# Designing an antibody Fv against a Terriglobus DUF721 protein

The target is a DUF721 domain-containing protein from Terriglobus, and the sequence used may be just one domain of it. Its binding site combines a strand-and-loop stretch with neighboring loop and helical surfaces, mixing charged residues with small nonpolar patches.

Target sequence: MQTMRDLLRSVLGDSLSALPPVERLAAAWPVAAGSSIAVHSLVARLEGTVVTVHVADRAWLQQLRSMTPQLRGELSRIARVPLTDILFEYSHD

Starting Fv: VH: EVQLQQSGAELVRAGSSVKMSCKASGYTFTSGNMNWVKQRPGQGLEWIGYILTLSDYTKYNEKFKGKTTLTVDKSSSTAYMQLRSLTSEDSAVYFCARIDVDDDGDLNVYWGQGTTLTVSS VL: DIQMTQTTSSLSASLGDRVTISCRASQDVDNYLNWYQQKPDGTVKLLIYYASSLGSGVPSRFSGSGSGTDYSLTISNLEQEDIATYFCQQTYNYPFTFGGGTKLEIK

Backbone model:
Amino acid sequence: MQTMRDLLRSVLGDSLSALPPVERLAAAWPVAAGSSIAVHSLVARLEGTVVTVHVADRAWLQQLRSMTPQLRGELSRIARVPLTDILFEYSHD
Amino acid sequence: EVQLQQSGAELVRAGSSVKMSCKASGYTFTSGNMNWVKQRPGQGLEWIGYILTLSDYTKYNEKFKGKTTLTVDKSSSTAYMQLRSLTSEDSAVYFCARIDVDDDGDLNVYWGQGTTLTVSS
Amino acid sequence: DIQMTQTTSSLSASLGDRVTISCRASQDVDNYLNWYQQKPDGTVKLLIYYASSLGSGVPSRFSGSGSGTDYSLTISNLEQEDIATYFCQQTYNYPFTFGGGTKLEIK
């Protein structure tokens, strides 16, 4: 399981390398955050090393903000884009 | 060529305010984040905060909240830092530093030359 | 706040030497560790980001290593232009914090 996840991260990173950084992040987000979070959120924009994620369910905001270091690290690793922050913003669908 | 040109040295009285600038050239100003860093003589570096140059979102080190206001003027590609209620503890060199990710996903950090602030009693 | 410690405040070495500068974090920073060079005239530039990635235009004689709480900057084949102070910085969690610096002098 851990070996397969490591392989998926590597294969996804290689496949994404031709995309612009914000598109790499958008494609990597479901893998980094997992399906429970990903169905309620999307990568909106990248400003330098700060990525903004729109969240459709306000109930998730506080928890997501508390998980920022871990989510940022995983997202950055998968997308191969250096990140210093994730900003979570509430946004209706 | 990316360049950050900071405003000149300042000598100001304690209790007053000062606003220093960081003018950017050689890249799209609205595509990155602008950081500010304080360096006191014989001391380490302190991160003050950043401003996103497109959305104007700011994040501050809690130590500098209330002391510092970061702003941008997109039409002149200039970032500003205002320091208020100055004391001798605010005497330092202040740097701006732009952080970017290029199209290859590599990190680039560009530093201004620094602005020396001296606060007199 | 995450404390960053550079235990060696100054270091003296000869041209052509290999030098290693250490940086320790008070907690795991997951390779979110940068190295900066500040020349005597005050100018600063990025050398290394994400613990081991070389900054743009930086000579390959600079390298970074480490993980967790322990990180190092290595300069191979030391040159006169390497006279500077070297700072580590963590970007794992706010506020981003710097080490105290290591001043490198050439004998």

Numbering runs sequentially along each chain rather than following an antibody scheme. Residues marked heavy or light belong to the Fv, and all others to the target. Every structure and binding change here comes from a computer model judging predicted interfaces, and none is measured.

At the start, heavy CDR-H1 and CDR-H2 meet E47, G48, V50, D85 and L87, while CDR-H3 reaches P21, R24, T49 and P82. The light chain's contacts include R72, T84 and D85. Each mutant is compared with the working design, the best so far, which is initially the starting Fv.

## 1. Heavy G105E

With heavy G105E, computed binding is essentially unchanged. The CDR-H3 glycine only grazes R24, R80 and P82, whereas the glutamate forms a salt bridge with R24. However, heavy D104 loses its backbone hydrogen bond to R24, and heavy V101 loses its packing on P21. The gain and losses may cancel, and the replacement is not kept.

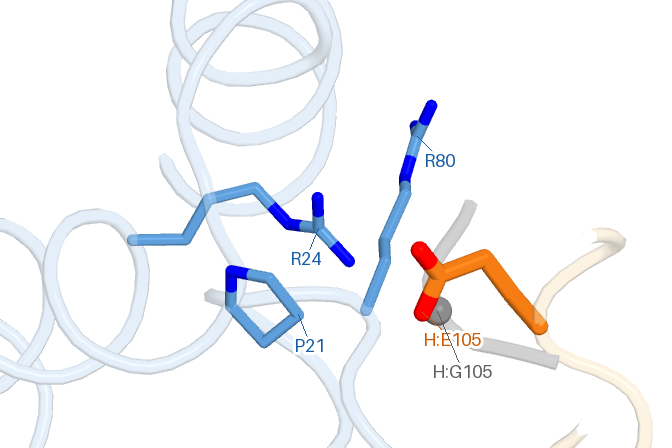
Heavy G105E near P21, R24 and R80, with the old side chain in gray, the new one in orange and target residues in blue. Dashes in these pictures mark polar contacts in a single prediction; a bond that most other predictions lack is treated as absent in the text.

## 2. Heavy Y50K

Heavy Y50K underperforms badly in silico. The CDR-H2 tyrosine rests against V50 and hydrogen-bonds to D85, but the lysine mutant cannot be placed reliably on the target. Lysine could in principle pair with D85, yet it probably makes a poor substitute for a broad, rigid ring.

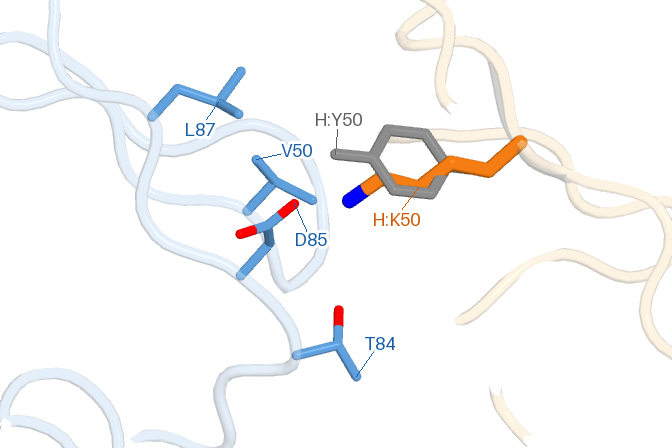
Heavy Y50K laid onto the earlier design's pose, with V50, T84, D85 and L87.

## 3. Heavy Y50P

Computed binding goes down with heavy Y50P, and the binding mode is again uncertain. Proline offers neither the ring that covers V50 nor the hydroxyl that reaches D85, and it may also strain the local backbone. Tyrosine stays.

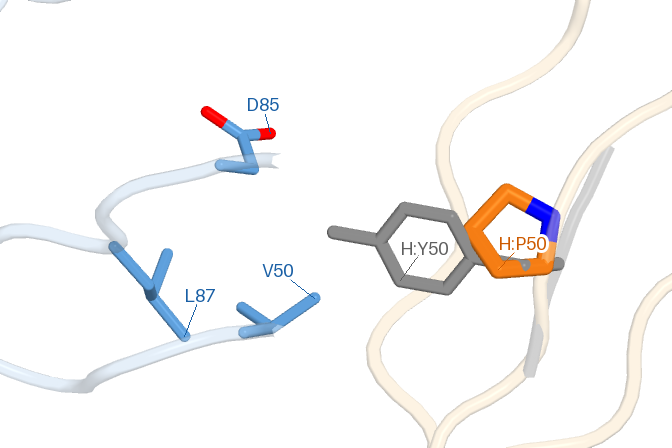
Heavy Y50P beside V50, D85 and L87.

## 4. Heavy K59E

Heavy K59E sends computed binding sharply down. The CDR-H2 lysine makes a salt bridge with D85, and the mutant has no dependable pose. Reversing the charge would put two carboxylates close together, so repulsion is a likely cause.

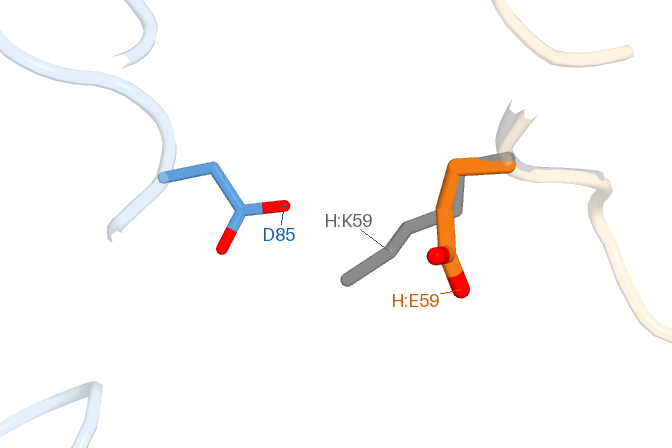
Heavy K59E near D85, overlaid on the earlier design's pose.

## 5. Heavy Y57F

In silico, heavy Y57F performs on a par with the working design. Both rings lie against L87, which suggests that the hydroxyl of this CDR-H2 tyrosine adds little. The replacement is not carried forward.

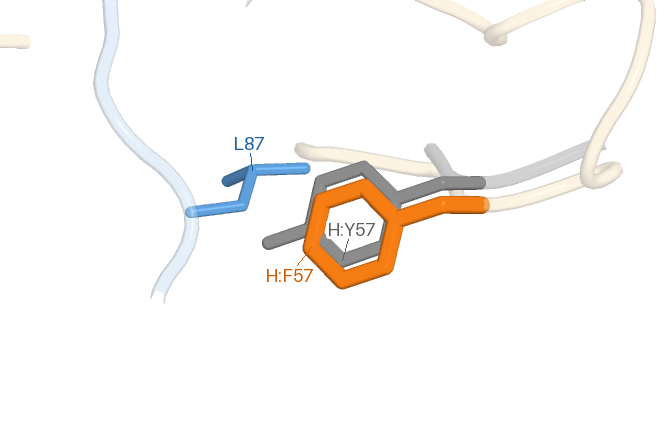
Heavy Y57F next to L87.

## 6. Heavy L107Y

The heavy L107Y mutant underperforms by a wide margin in silico. The CDR-H3 leucine makes a nonpolar contact with P82, while the mutant's placement is unresolved. Aromatic rings often stack well on proline, but this spot may be too cramped for one.

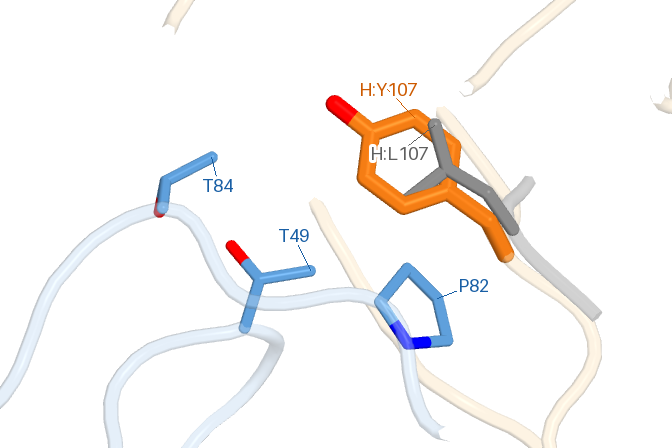
Heavy L107Y with T49, P82 and T84.

## 7. Heavy N33K

Computed binding drops steeply with heavy N33K. The CDR-H1 asparagine sits at the fringe of E47, G48, T49, V50 and T84, and no trustworthy pose emerges for lysine. With so many neighbors, a long charged side chain may not fit, even with acidic E47 nearby.

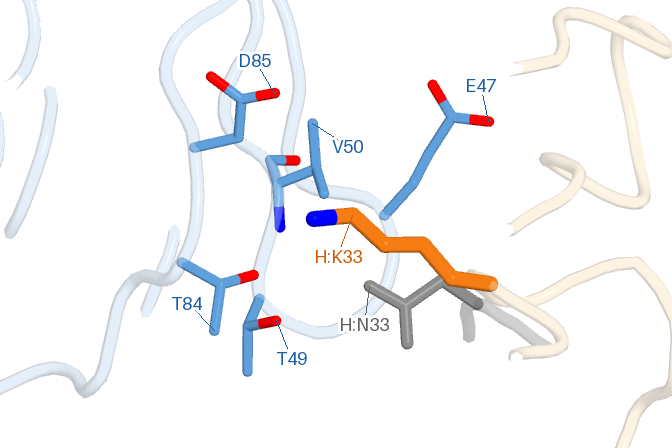
Heavy N33K superimposed on the earlier design's pose, with E47, T49, V50, T84 and D85.

## 8. Heavy L107R

Heavy L107R also takes computed binding far down. Leucine's contact with P82 gives way to a complex that cannot be modelled with confidence. Arginine and tyrosine are both larger and more polar than leucine, so the position seems to prefer a compact hydrophobic group.

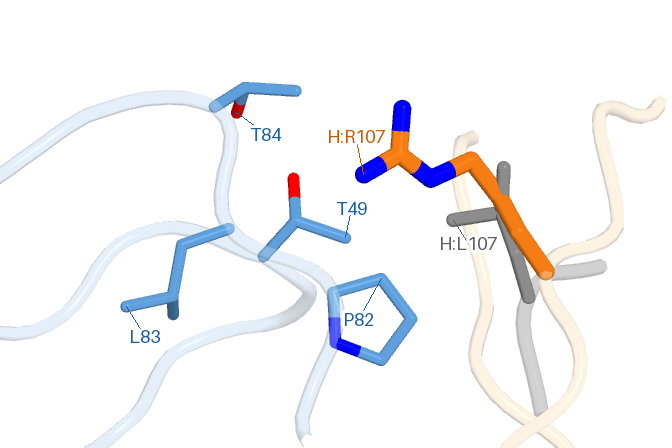
Heavy L107R alongside T49, P82, L83 and T84.

## 9. Heavy L52F

With heavy L52F, the Fv underperforms severely in silico. The CDR-H2 leucine nestles against E47 and V50, whereas the phenylalanine mutant settles into no reliable pose. Both side chains are hydrophobic, so size or shape is the likelier problem.

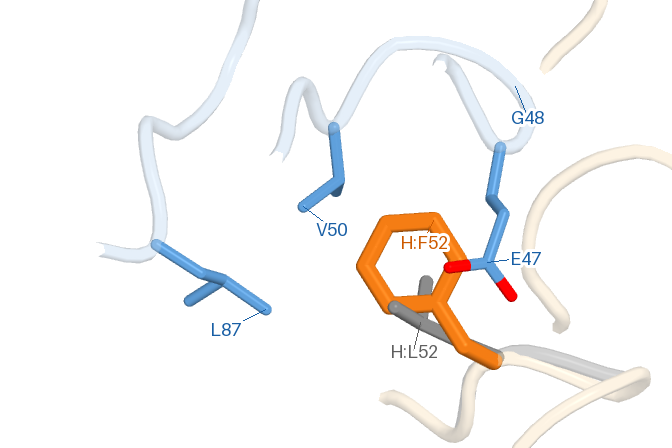
Heavy L52F placed on the earlier design's pose, with E47, G48, V50 and L87.

## 10. Heavy S31G

Heavy S31G strongly outperforms the starting Fv in silico and becomes the working design. Serine and glycine at this CDR-H1 position make the same backbone-to-backbone hydrogen bond with G48. Elsewhere, heavy L54 now packs against E47. Heavy Y50 loses its hydrogen bond to D85, heavy K59 its salt bridge with D85, and light T91 its backbone hydrogen bond to R72.

These contacts alone do not explain so large a gain. Removing the side chain may let the loop sit more comfortably against the target. The lost salt bridge also suggests that heavy K59E suffers from more than a missing ion pair.

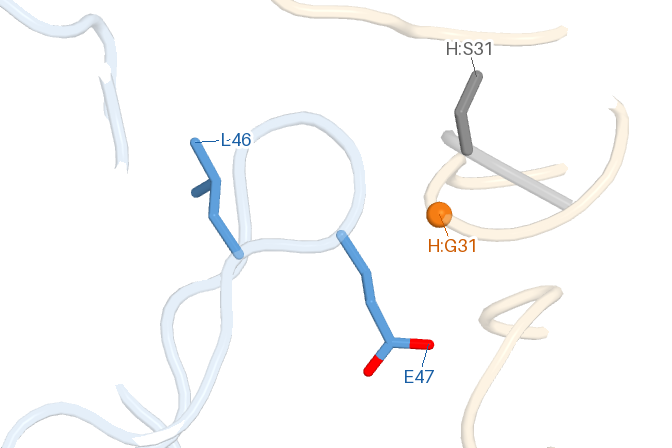
Heavy S31G near L46 and E47.

## 11. Heavy Y57K

Computed binding holds about level with heavy Y57K. Tyrosine's packing on L87 is exchanged for a salt bridge from lysine to E89. The position apparently accepts either kind of contact, and the working design retains tyrosine.

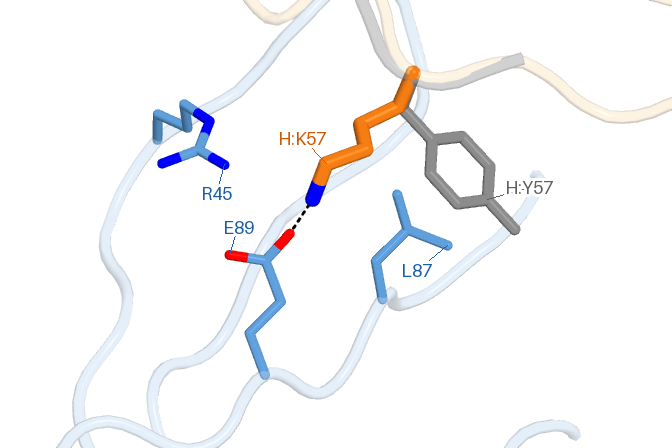
Heavy Y57K with R45, L87 and E89.

## 12. Heavy Y50S

Heavy Y50S brings computed binding down a long way. Tyrosine packs on V50 in the working design, while serine hydrogen-bonds to E23 in a different pose. That new bond is no sign of a better fit, and the ring may be needed to keep the Fv in its original orientation.

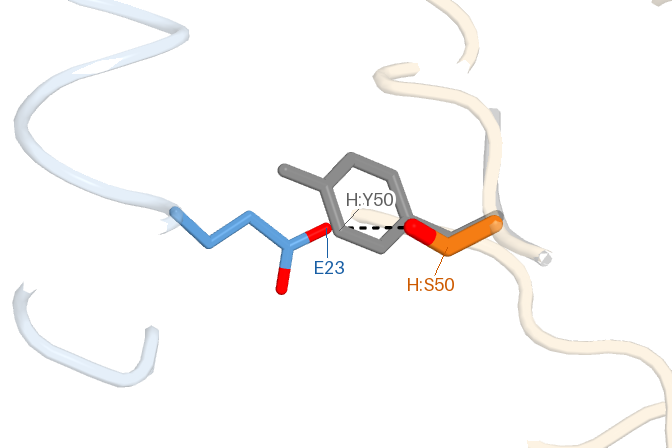
Heavy Y50S near E23, with the old binder laid onto the new pose.

## 13. Heavy G31N

In silico, heavy G31N greatly underperforms the working design. The backbone hydrogen bond to G48 survives, so the contacts give no clear reason. As with serine, a side chain here may crowd the interface or restrict a backbone shape open to glycine.

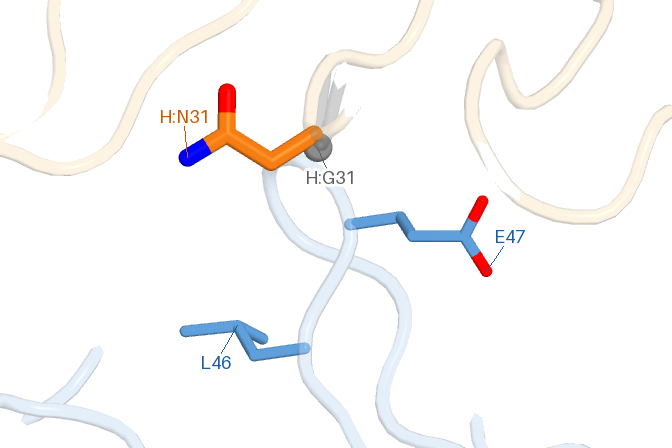
Heavy G31N beside L46 and E47.

## 14. Heavy L107Y

Heavy L107Y, now on the heavy S31G background, underperforms in silico, though by less than before. Leucine packs on P82, and tyrosine touches both P82 and T49. The extra contact does not help, consistent with a ring too bulky for the spot.

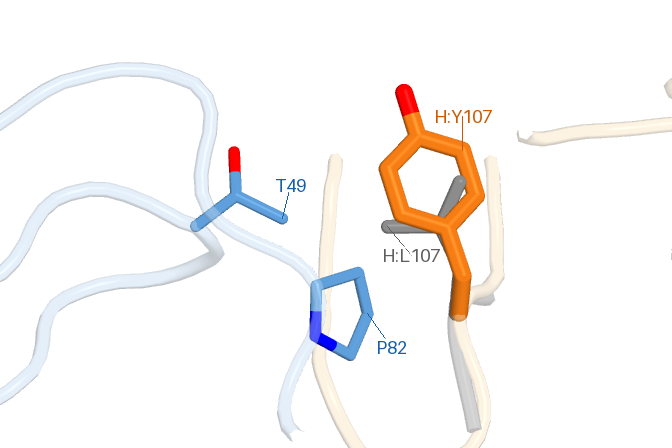
Heavy L107Y against T49 and P82.

## 15. Heavy N33S

Computed binding goes up with heavy N33S, which joins heavy S31G in the working design. Asparagine lightly brushes E47, G48, T49 and V50, while serine brushes only E47 and G48. No new bond accounts for the gain. Together with the lysine result, it suggests that a shorter side chain relieves crowding.

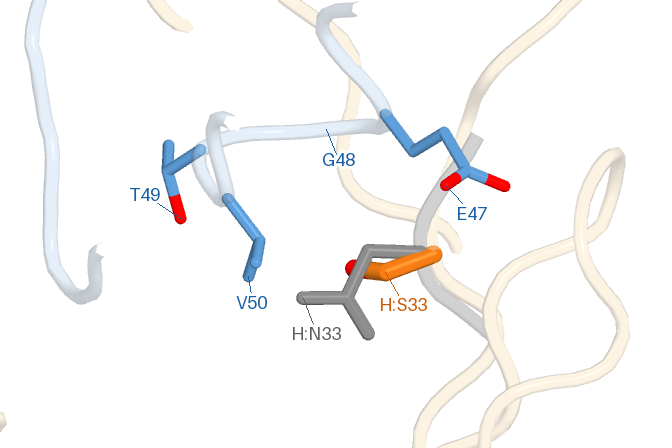
Heavy N33S with E47, G48, T49 and V50.

## 16. Heavy Y50V

The heavy Y50V mutant underperforms markedly in silico. By now tyrosine only skims V50 and D85, yet with valine the Fv adopts another pose, in which the new residue just reaches E23. The ring may support the Fv's own binding surface, a role its target contacts would not reveal.

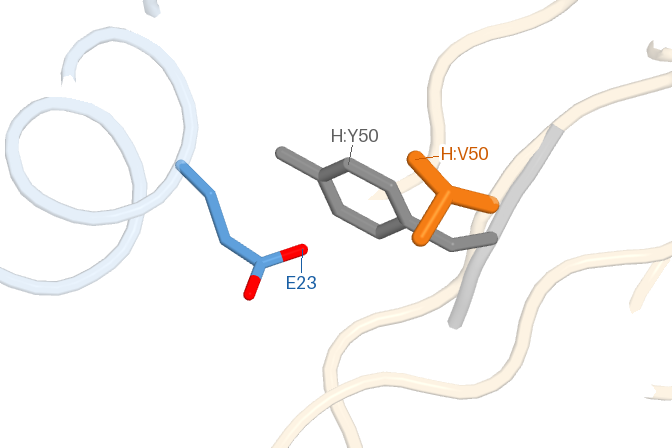
Heavy Y50V near E23, with the old binder superimposed on the new pose.

## 17. Heavy G31Y

Under heavy G31Y, computed binding falls heavily. The backbone hydrogen bond to G48 persists and light F96 gains packing on T84, so the contacts do not account for the drop. Serine, asparagine and tyrosine all trail glycine, which points to a cost for carrying a side chain here.

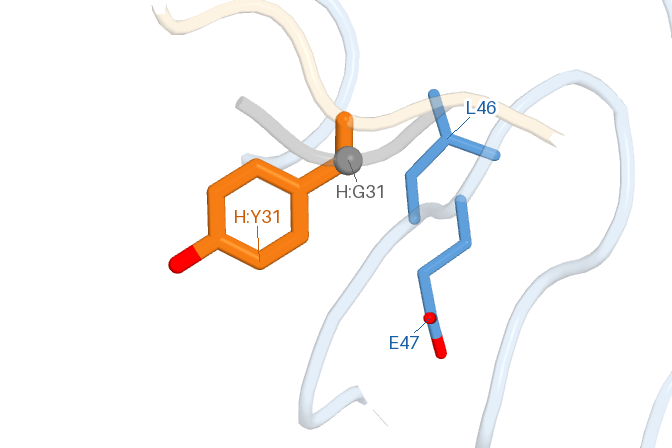
Heavy G31Y next to L46 and E47.

## The resulting design

The best design carries heavy S31G/N33S with an unaltered light chain. It far outperforms the starting Fv in silico, and its interface is predicted with confidence.

Final Fv: VH: EVQLQQSGAELVRAGSSVKMSCKASGYTFTGGSMNWVKQRPGQGLEWIGYILTLSDYTKYNEKFKGKTTLTVDKSSSTAYMQLRSLTSEDSAVYFCARIDVDDDGDLNVYWGQGTTLTVSS VL: DIQMTQTTSSLSASLGDRVTISCRASQDVDNYLNWYQQKPDGTVKLLIYYASSLGSGVPSRFSGSGSGTDYSLTISNLEQEDIATYFCQQTYNYPFTFGGGTKLEIK

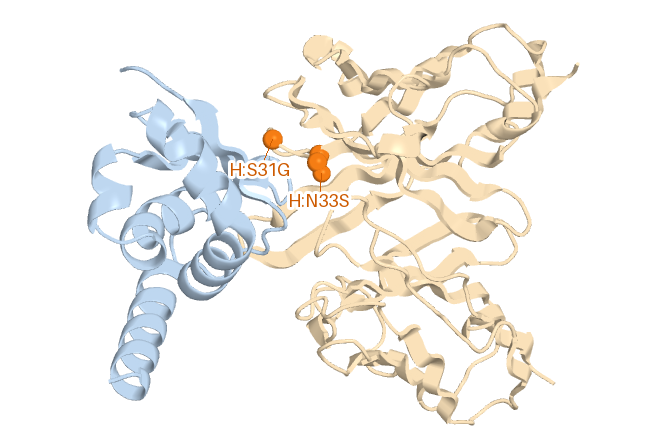
The whole final complex, with the target in pale blue, the Fv in pale orange and side chains that differ from the start as orange spheres.

## What this target wants from a binder

The predictions favor a close fit along E47 to V50, with glycine at heavy 31 bonding through its backbone to G48 and a small serine at heavy 33. Heavy L52 covers E47 and V50, while heavy L54 and heavy S55 hydrogen-bond to E47. Heavy 50 does best as tyrosine, despite its faint contacts. Heavy 57 is more permissive, taking a ring against L87 or a lysine toward E89.

In CDR-H3, compact hydrophobic side chains meet the prolines, heavy V101 on P21 and P82 and heavy L107 on P82, and heavy D104 makes a backbone hydrogen bond to R24. Light Y32 and light Y92 engage R72, and light Y94 engages D85, although these positions remain untested.

The predictions disfavor added bulk at heavy 31, 33, 52 and 107, loss of the ring at heavy 50, and an acidic residue at heavy 59 near D85. New salt bridges from heavy 57 or heavy 105 bring no computed gain, and both retained replacements make CDR-H1 side chains smaller.